# Mutating an antibody against a winged helix-turn-helix regulator

The starting design is an antibody Fv that uses both chains to sit against helices and loops of its target, a winged helix-turn-helix transcriptional regulator from a Candidatus Aenigmatarchaeota archaeon.

Target sequence: MDWEKYGFVTVSKVRKNILISLNKRPRLPSELANGLKMDKSQVSRALKELEEMGLIECLAPKHRKGRVYGLTNNGRNIMLKLK

Starting design: VH: QVQLQQSGAELVKPGASVKLSCKASGYDFTNIEIQWVKQRPGQGLEWIGEIWLSEGDANYNQKFKGKATLTVDTSSSTAYMQLSSLTSEDSAVYYCANWYANTYYWGQGTTLTVSS VL: DVVMTQTPLSLPVSLGDQASISCRSSQSLLGSNGLNYFHWYLQKPGQSPKLLIYKASYRASGVPDRFSGSGSGTDFTLKISRVEAEDLGVYFCSQGFSKADTFGGGTKLEIK

Co-folded model of the target and the binder:
Amino acid sequence: MDWEKYGFVTVSKVRKNILISLNKRPRLPSELANGLKMDKSQVSRALKELEEMGLIECLAPKHRKGRVYGLTNNGRNIMLKLK
Amino acid sequence: QVQLQQSGAELVKPGASVKLSCKASGYDFTNIEIQWVKQRPGQGLEWIGEIWLSEGDANYNQKFKGKATLTVDTSSSTAYMQLSSLTSEDSAVYYCANWYANTYYWGQGTTLTVSS
Amino acid sequence: DVVMTQTPLSLPVSLGDQASISCRSSQSLLGSNGLNYFHWYLQKPGQSPKLLIYKASYRASGVPDRFSGSGSGTDFTLKISRVEAEDLGVYFCSQGFSKADTFGGGTKLEIK
């Protein structure tokens, strides 16, 4: 597995918690901010970083408004390694 | 060993409130998200909502807004669900659970009986 | 709400039989990420539900390979290649794509 991406996630509580939350279901940035009790700019920054690393992507589901995020296959693989 | 230990069975009268608890132990990581699920006798499962054991706001199924209130005590690793204005429709087994990676940890369930 | 319709409601079997359970969702559960936010659970008598299959086709930790999940979008199937006594109980499907999870009504797998 890509150990660079693993380390990128595990050194940040925010990135780790976002991946854990997205493993359960796709979420809006506002839902992540609310559930994790975080500033929206902090969440937005972490989402951008995770997306640039190829661990999450924006989904465009028909029945949900806005830009919902979900794991990529790489993001799911990292999740399977988290303890 | 990873466990979600739920509070004991409750017998309550209609119109009252009850507070159910879910204590997390044995986890190797510092933060988990607790899911709450209702199961009426002989019926399916209903997702109520979720809350992080760290400080955070709950996310609710719209059907349970006003009925359920999720809170946490981070220092004791305990999640709580308060059910208000109880009716016979609230009689059920209530589970807490935590989904992590490819494993879903469930508490043993708390039976709530609402009876006059 | 995303409605999950499970069939059959009851599935009587003999031990060693192949069993097949279907679940249909009212909306597609397939994300543009290629993942189906669809799961299968088993609840044995007197126990909490346990995750069997997640994301339509991945076996959860400790689940034997006689369990397999297939399907995508709106139509999903759970198969048990050779039913054993420990497989008896109620099977539920669920979706986790929308803001709130919803579950199928259950399929009771029981001895003929």

All structures here are predicted, and outcomes are computed from them rather than measured. Numbering is sequential along each chain, and antibody residues are marked heavy or light.

A basic target loop meets acidic side chains: heavy E33 pairs with target R27, heavy E50 with target R25 and R27, and light D101 with target K24 and R25. Light Y37 and F97 rest against target P26 in the same loop. Heavy W52 covers target N17, S21, G35 and L36, while heavy CDR3 reaches target M79, L80, L82 and K83. Each new design is made from, and compared with, the best so far, called the baseline.

1. What does heavy W52→Y/E55→S do? The design outperforms the start in silico and becomes the baseline. The tyrosine keeps the packing against target G35 and L36 and adds hydrogen bonds to target S21 and R27. The serine, replacing a glutamate that only grazes the surface, bonds to the backbone of target G35 and lies against K37. Heavy N31 also gains contacts with target N17 and L36. The added hydrogen bonds plausibly help, but the credit cannot be split between the mutations.

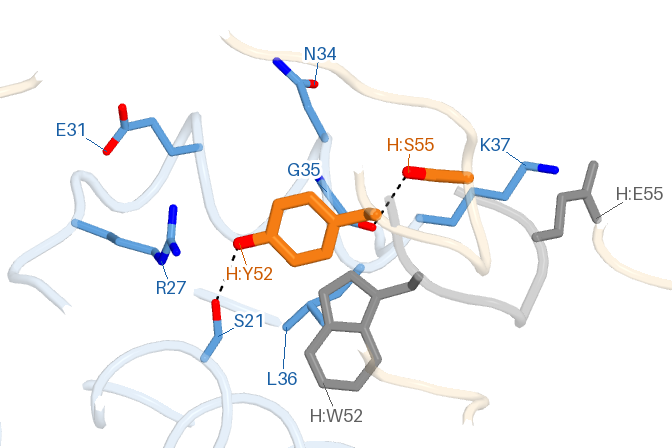
Heavy W52→Y/E55→S is shown near target S21, R27, G35 and K37, with old side chains gray, new ones orange and target residues blue. Dashes in these pictures mark polar contacts in a single prediction; only those that persist from model to model count as bonds in the text.

2. How does heavy Y52→P/S55→I compare? It underperforms the baseline by a wide margin in silico. Proline touches only target G35, and isoleucine stays against target K37 without the serine's hydrogen bond. Heavy N31 and E33 lose hydrogen bonds too. Removing both hydroxyls is a likely cause, and proline may also distort the loop.

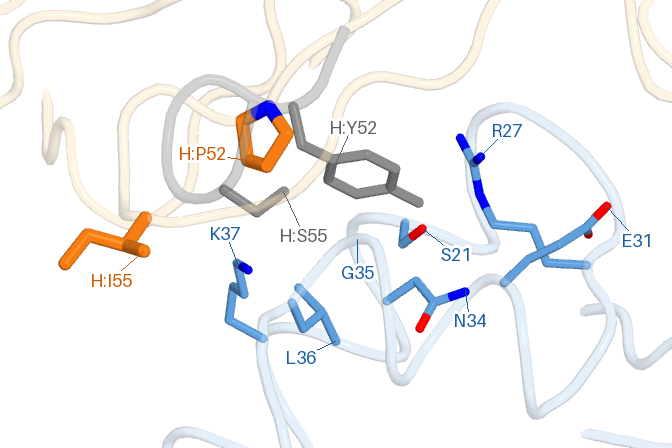
Heavy Y52→P/S55→I is shown with target S21, R27, G35 and K37.

3. What follows from heavy Y52→D/light L35→K? In silico, the design underperforms badly. The antibody adopts a different pose, in which the short aspartate has no stable contact to replace the tyrosine's. Light 35 remains marginal, brushing target E51 instead of L71 and N73. The lost ring is the likelier cause, though neither mutation is isolated.

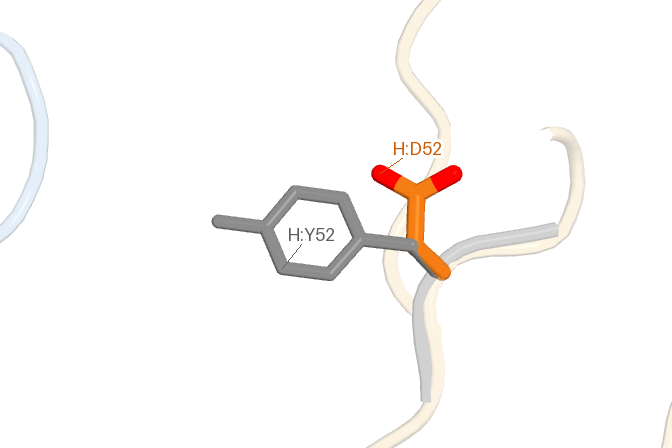
Heavy Y52→D is shown with the old binder laid onto the new pose and no target residue near enough to draw.

4. What happens with light Y37→F alone? The result is severe underperformance in silico. The tyrosine lies against target R25 and P26, whereas the phenylalanine design cannot be placed reliably. Only a hydroxyl is removed, which suggests that it matters, although the packing contacts do not explain why.

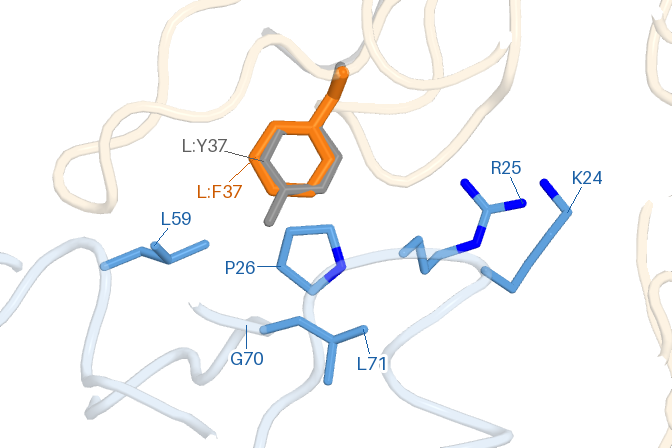
Light Y37→F is shown beside target K24, R25, P26 and L59.

5. How does light Y54→V/D101→R fare? It greatly underperforms in silico, and no dependable pose emerges. In the baseline, light Y54 only skims target R76 and L80, while light D101 forms salt bridges with target K24 and R25. Arginine would bring positive charge to that positive pair, so repulsion is a reasonable inference, though the valine may contribute.

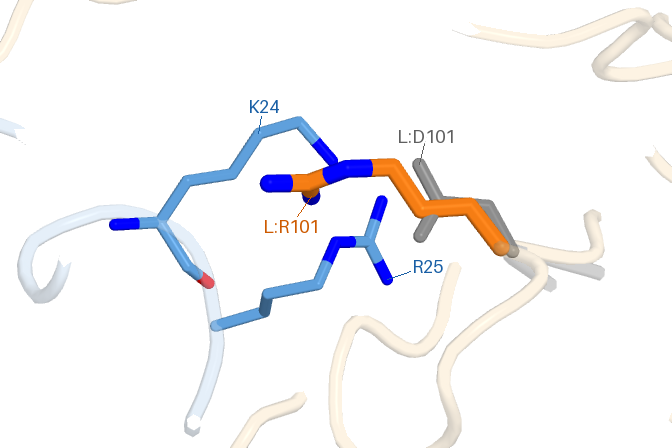
Light D101→R is laid onto the earlier pose, beside target K24 and R25.

6. What about heavy Q35→W/Y52→E? This pair strongly underperforms in silico, and its placement is uncertain. Tryptophan may crowd the spot where the glutamine meets target K24, and glutamate lacks the ring that covers target G35 and L36. Either could account for the loss.

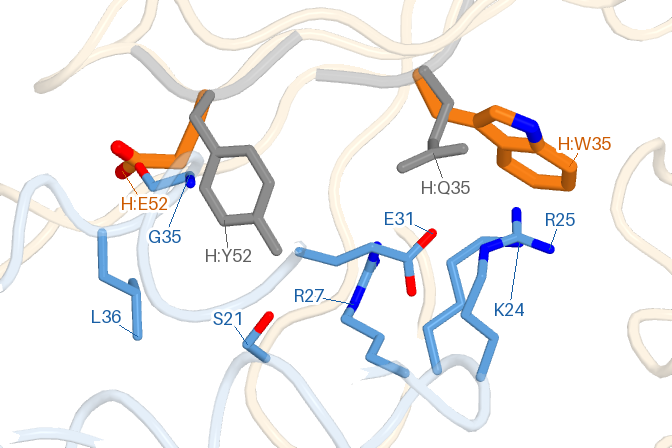
Heavy Q35→W/Y52→E is laid onto the earlier pose, near target S21, K24, R27 and G35.

7. What is the effect of heavy Y52→M by itself? The design falls far below the baseline in silico. Methionine reaches target G35 but gives up L36 and the hydrogen bonds to S21 and R27. Heavy E33 also loses target S21, and light D101 loses its salt bridge to target R25. A flexible hydrophobic side chain apparently cannot stand in for the tyrosine's ring and hydroxyl.

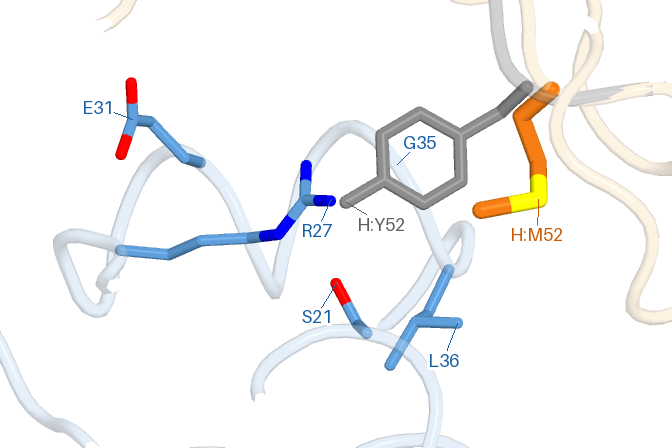
Heavy Y52→M is shown with target S21, R27, G35 and L36.

8. Where does heavy S54→D/light S32→N land? It is roughly level with the baseline in silico and is not kept. Both serines make only glancing contact. The aspartate bonds through its backbone to target K37, and the asparagine bonds to the backbone of target C58 and rests on L59. Light Y37 meanwhile loses contact with target R25, so gains and losses may cancel.

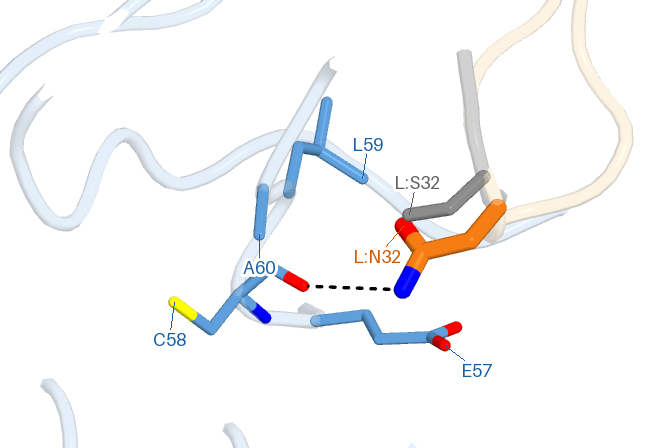
Light S32→N is shown beside target E57, C58, L59 and A60.

9. What does heavy N102→D do? It outperforms the baseline in silico and is carried forward. Aspartate keeps the asparagine's contact with target L80 and adds a salt bridge to target K83, which heavy A101 now touches as well. The two side chains have nearly the same shape, so the new charge pairing probably explains the gain.

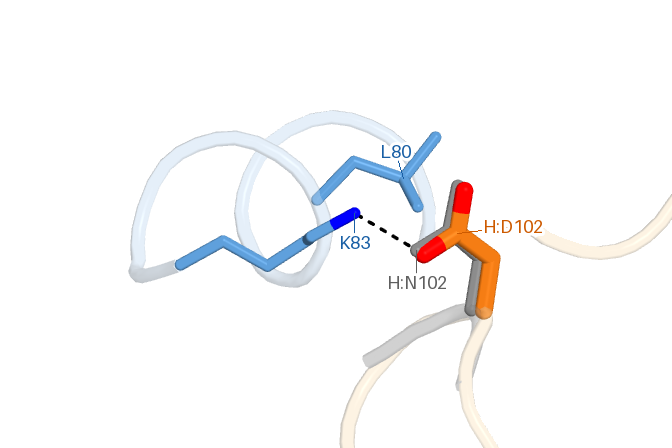
Heavy N102→D is shown with target L80 and K83.

10. How does heavy D102→S compare? This design underperforms in silico. The short, neutral serine loses target K83 and scarcely reaches L80. Other contacts shift, with heavy Y100 leaving target M79 but bonding to the backbone of target K83. Aspartate beats both asparagine and serine here, supporting a role for the salt bridge.

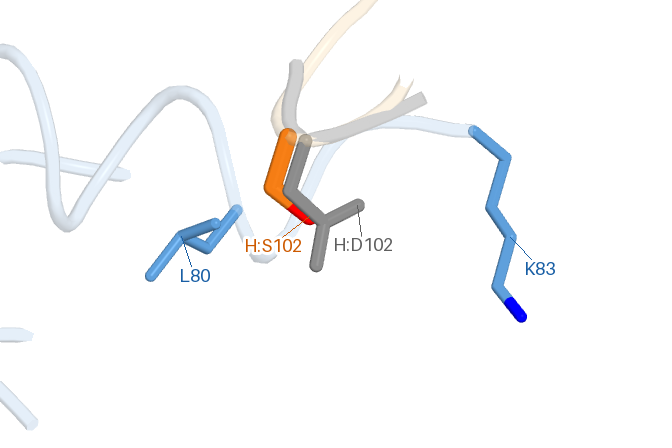
Heavy D102→S is shown with target L80 and K83.

11. What comes of heavy Y104→K/light S98→N? It underperforms sharply in silico. The tyrosine only brushes target K24, and the lysine finds no steady partner. Light 98 loses its backbone hydrogen bond to target R25, and a new salt bridge from light K99 to target E31 does not compensate. The lost bond, or added positive charge near the basic loop, could be responsible.

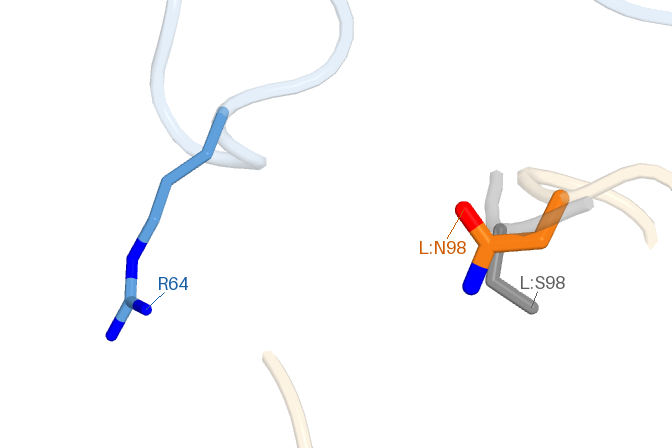
Light S98→N is shown with target R64.

12. What does light Y37→F do on the current baseline? Again it underperforms by a large margin in silico. This time a pose is available: phenylalanine keeps target P26 but loses the tyrosine's contacts with target R25 and L59. The hydroxyl may help seat the ring, though no hydrogen bond from it to the target is seen.

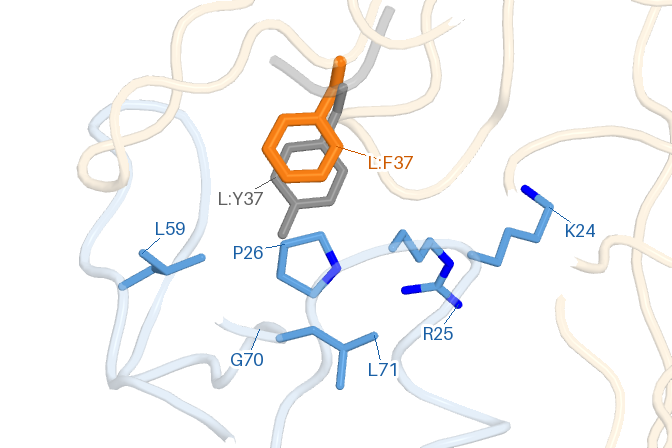
Light Y37→F is shown near target R25, P26, L59 and L71.

13. How does light Y58→R/F97→L fare? In silico it underperforms the baseline. Arginine keeps the hydrogen bond to target N73 but loses the one to R76, placing like charges close together. Leucine still touches target P26, as phenylalanine does, while light Y37 loses target R25. Repulsion is a plausible cause, but the leucine's share is unknown.

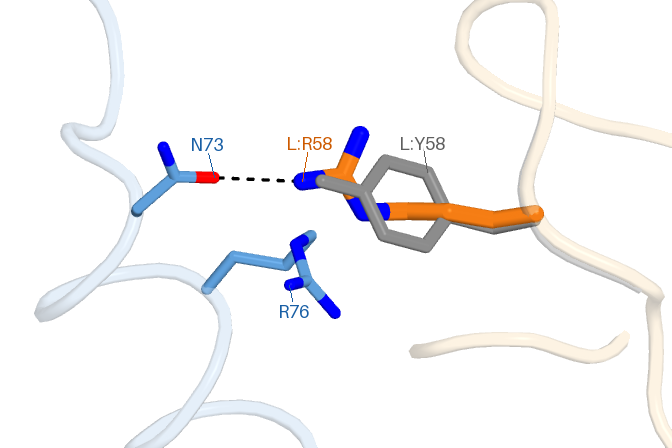
Light Y58→R is shown with target N73 and R76.

14. What happens with heavy Y100→F/light G96→T? The pair outperforms the baseline in silico, and both mutations are kept. Phenylalanine retains target I20, M79 and K83 and adds L82, a largely hydrophobic patch that should suit a nonpolar ring. Where glycine hardly meets the basic loop, threonine rests against target K24 and bonds to its backbone. Heavy Q35 also gains a hydrogen bond to that lysine. Either mutation, or both, may supply the gain.

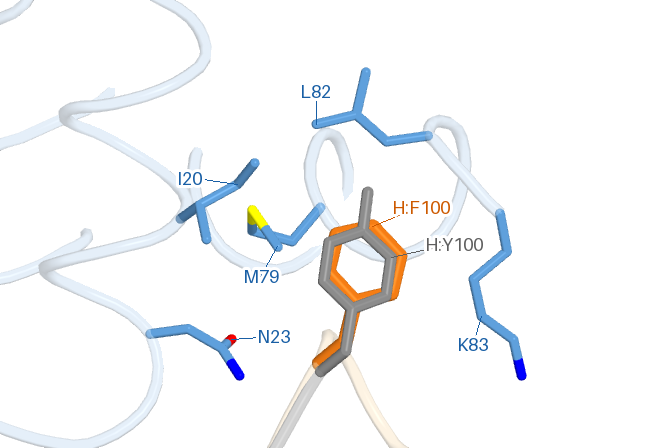
Heavy Y100→F is shown among target I20, M79, L82 and K83.

15. What does heavy S55→F/light Y37→N do? It underperforms heavily in silico, with no trustworthy pose. Phenylalanine lacks the serine hydroxyl that bonds to target G35, and asparagine removes the ring lying on target R25 and P26. Earlier results make light 37 a suspect, but this design does not separate the two.

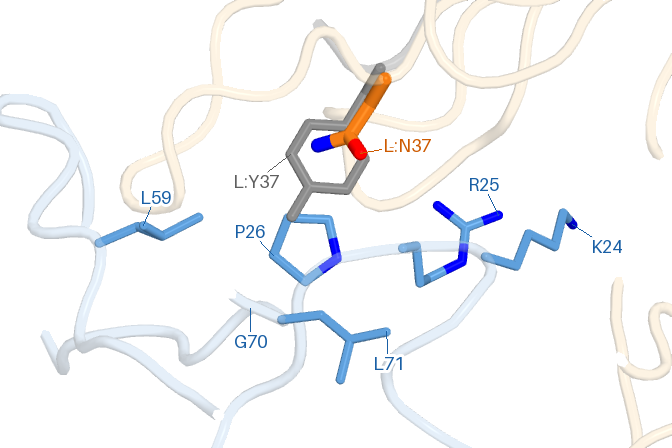
Light Y37→N is laid onto the earlier pose, near target R25, P26 and L59.

The best overall is design 14, which carries heavy W52→Y/E55→S/Y100→F/N102→D and light G96→T. It far outperforms the start in silico, and its interface is predicted with confidence.

Final design: VH: QVQLQQSGAELVKPGASVKLSCKASGYDFTNIEIQWVKQRPGQGLEWIGEIYLSSGDANYNQKFKGKATLTVDTSSSTAYMQLSSLTSEDSAVYYCANWFADTYYWGQGTTLTVSS VL: DVVMTQTPLSLPVSLGDQASISCRSSQSLLGSNGLNYFHWYLQKPGQSPKLLIYKASYRASGVPDRFSGSGSGTDFTLKISRVEAEDLGVYFCSQTFSKADTFGGGTKLEIK

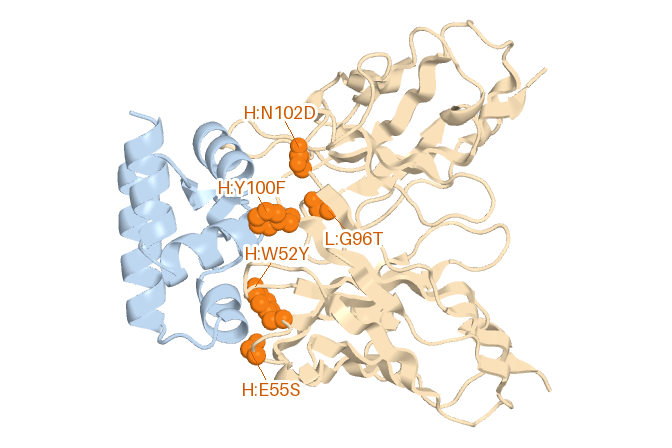
The whole final complex is shown with the target pale blue, the binder pale orange and side chains that differ from the start as orange spheres.

The predictions favor a binder that meets the target's K24–R27 loop with acids at heavy 33, heavy 50 and light 101, and pairs target K83 with aspartate at heavy 102. Single mutations support tyrosine at heavy 52, where it both packs and hydrogen-bonds, and at light 37, where even phenylalanine falls far short. With less certainty, because they change in pairs, the predictions favor small hydroxyl-bearing residues at heavy 55 and light 96 to reach the target backbone, and phenylalanine at heavy 100 for the hydrophobic patch. They disfavor replacing either of those tyrosines and, more tentatively, adding bulk at heavy 35 or 55 or positive charge near target K24, R25 or R76.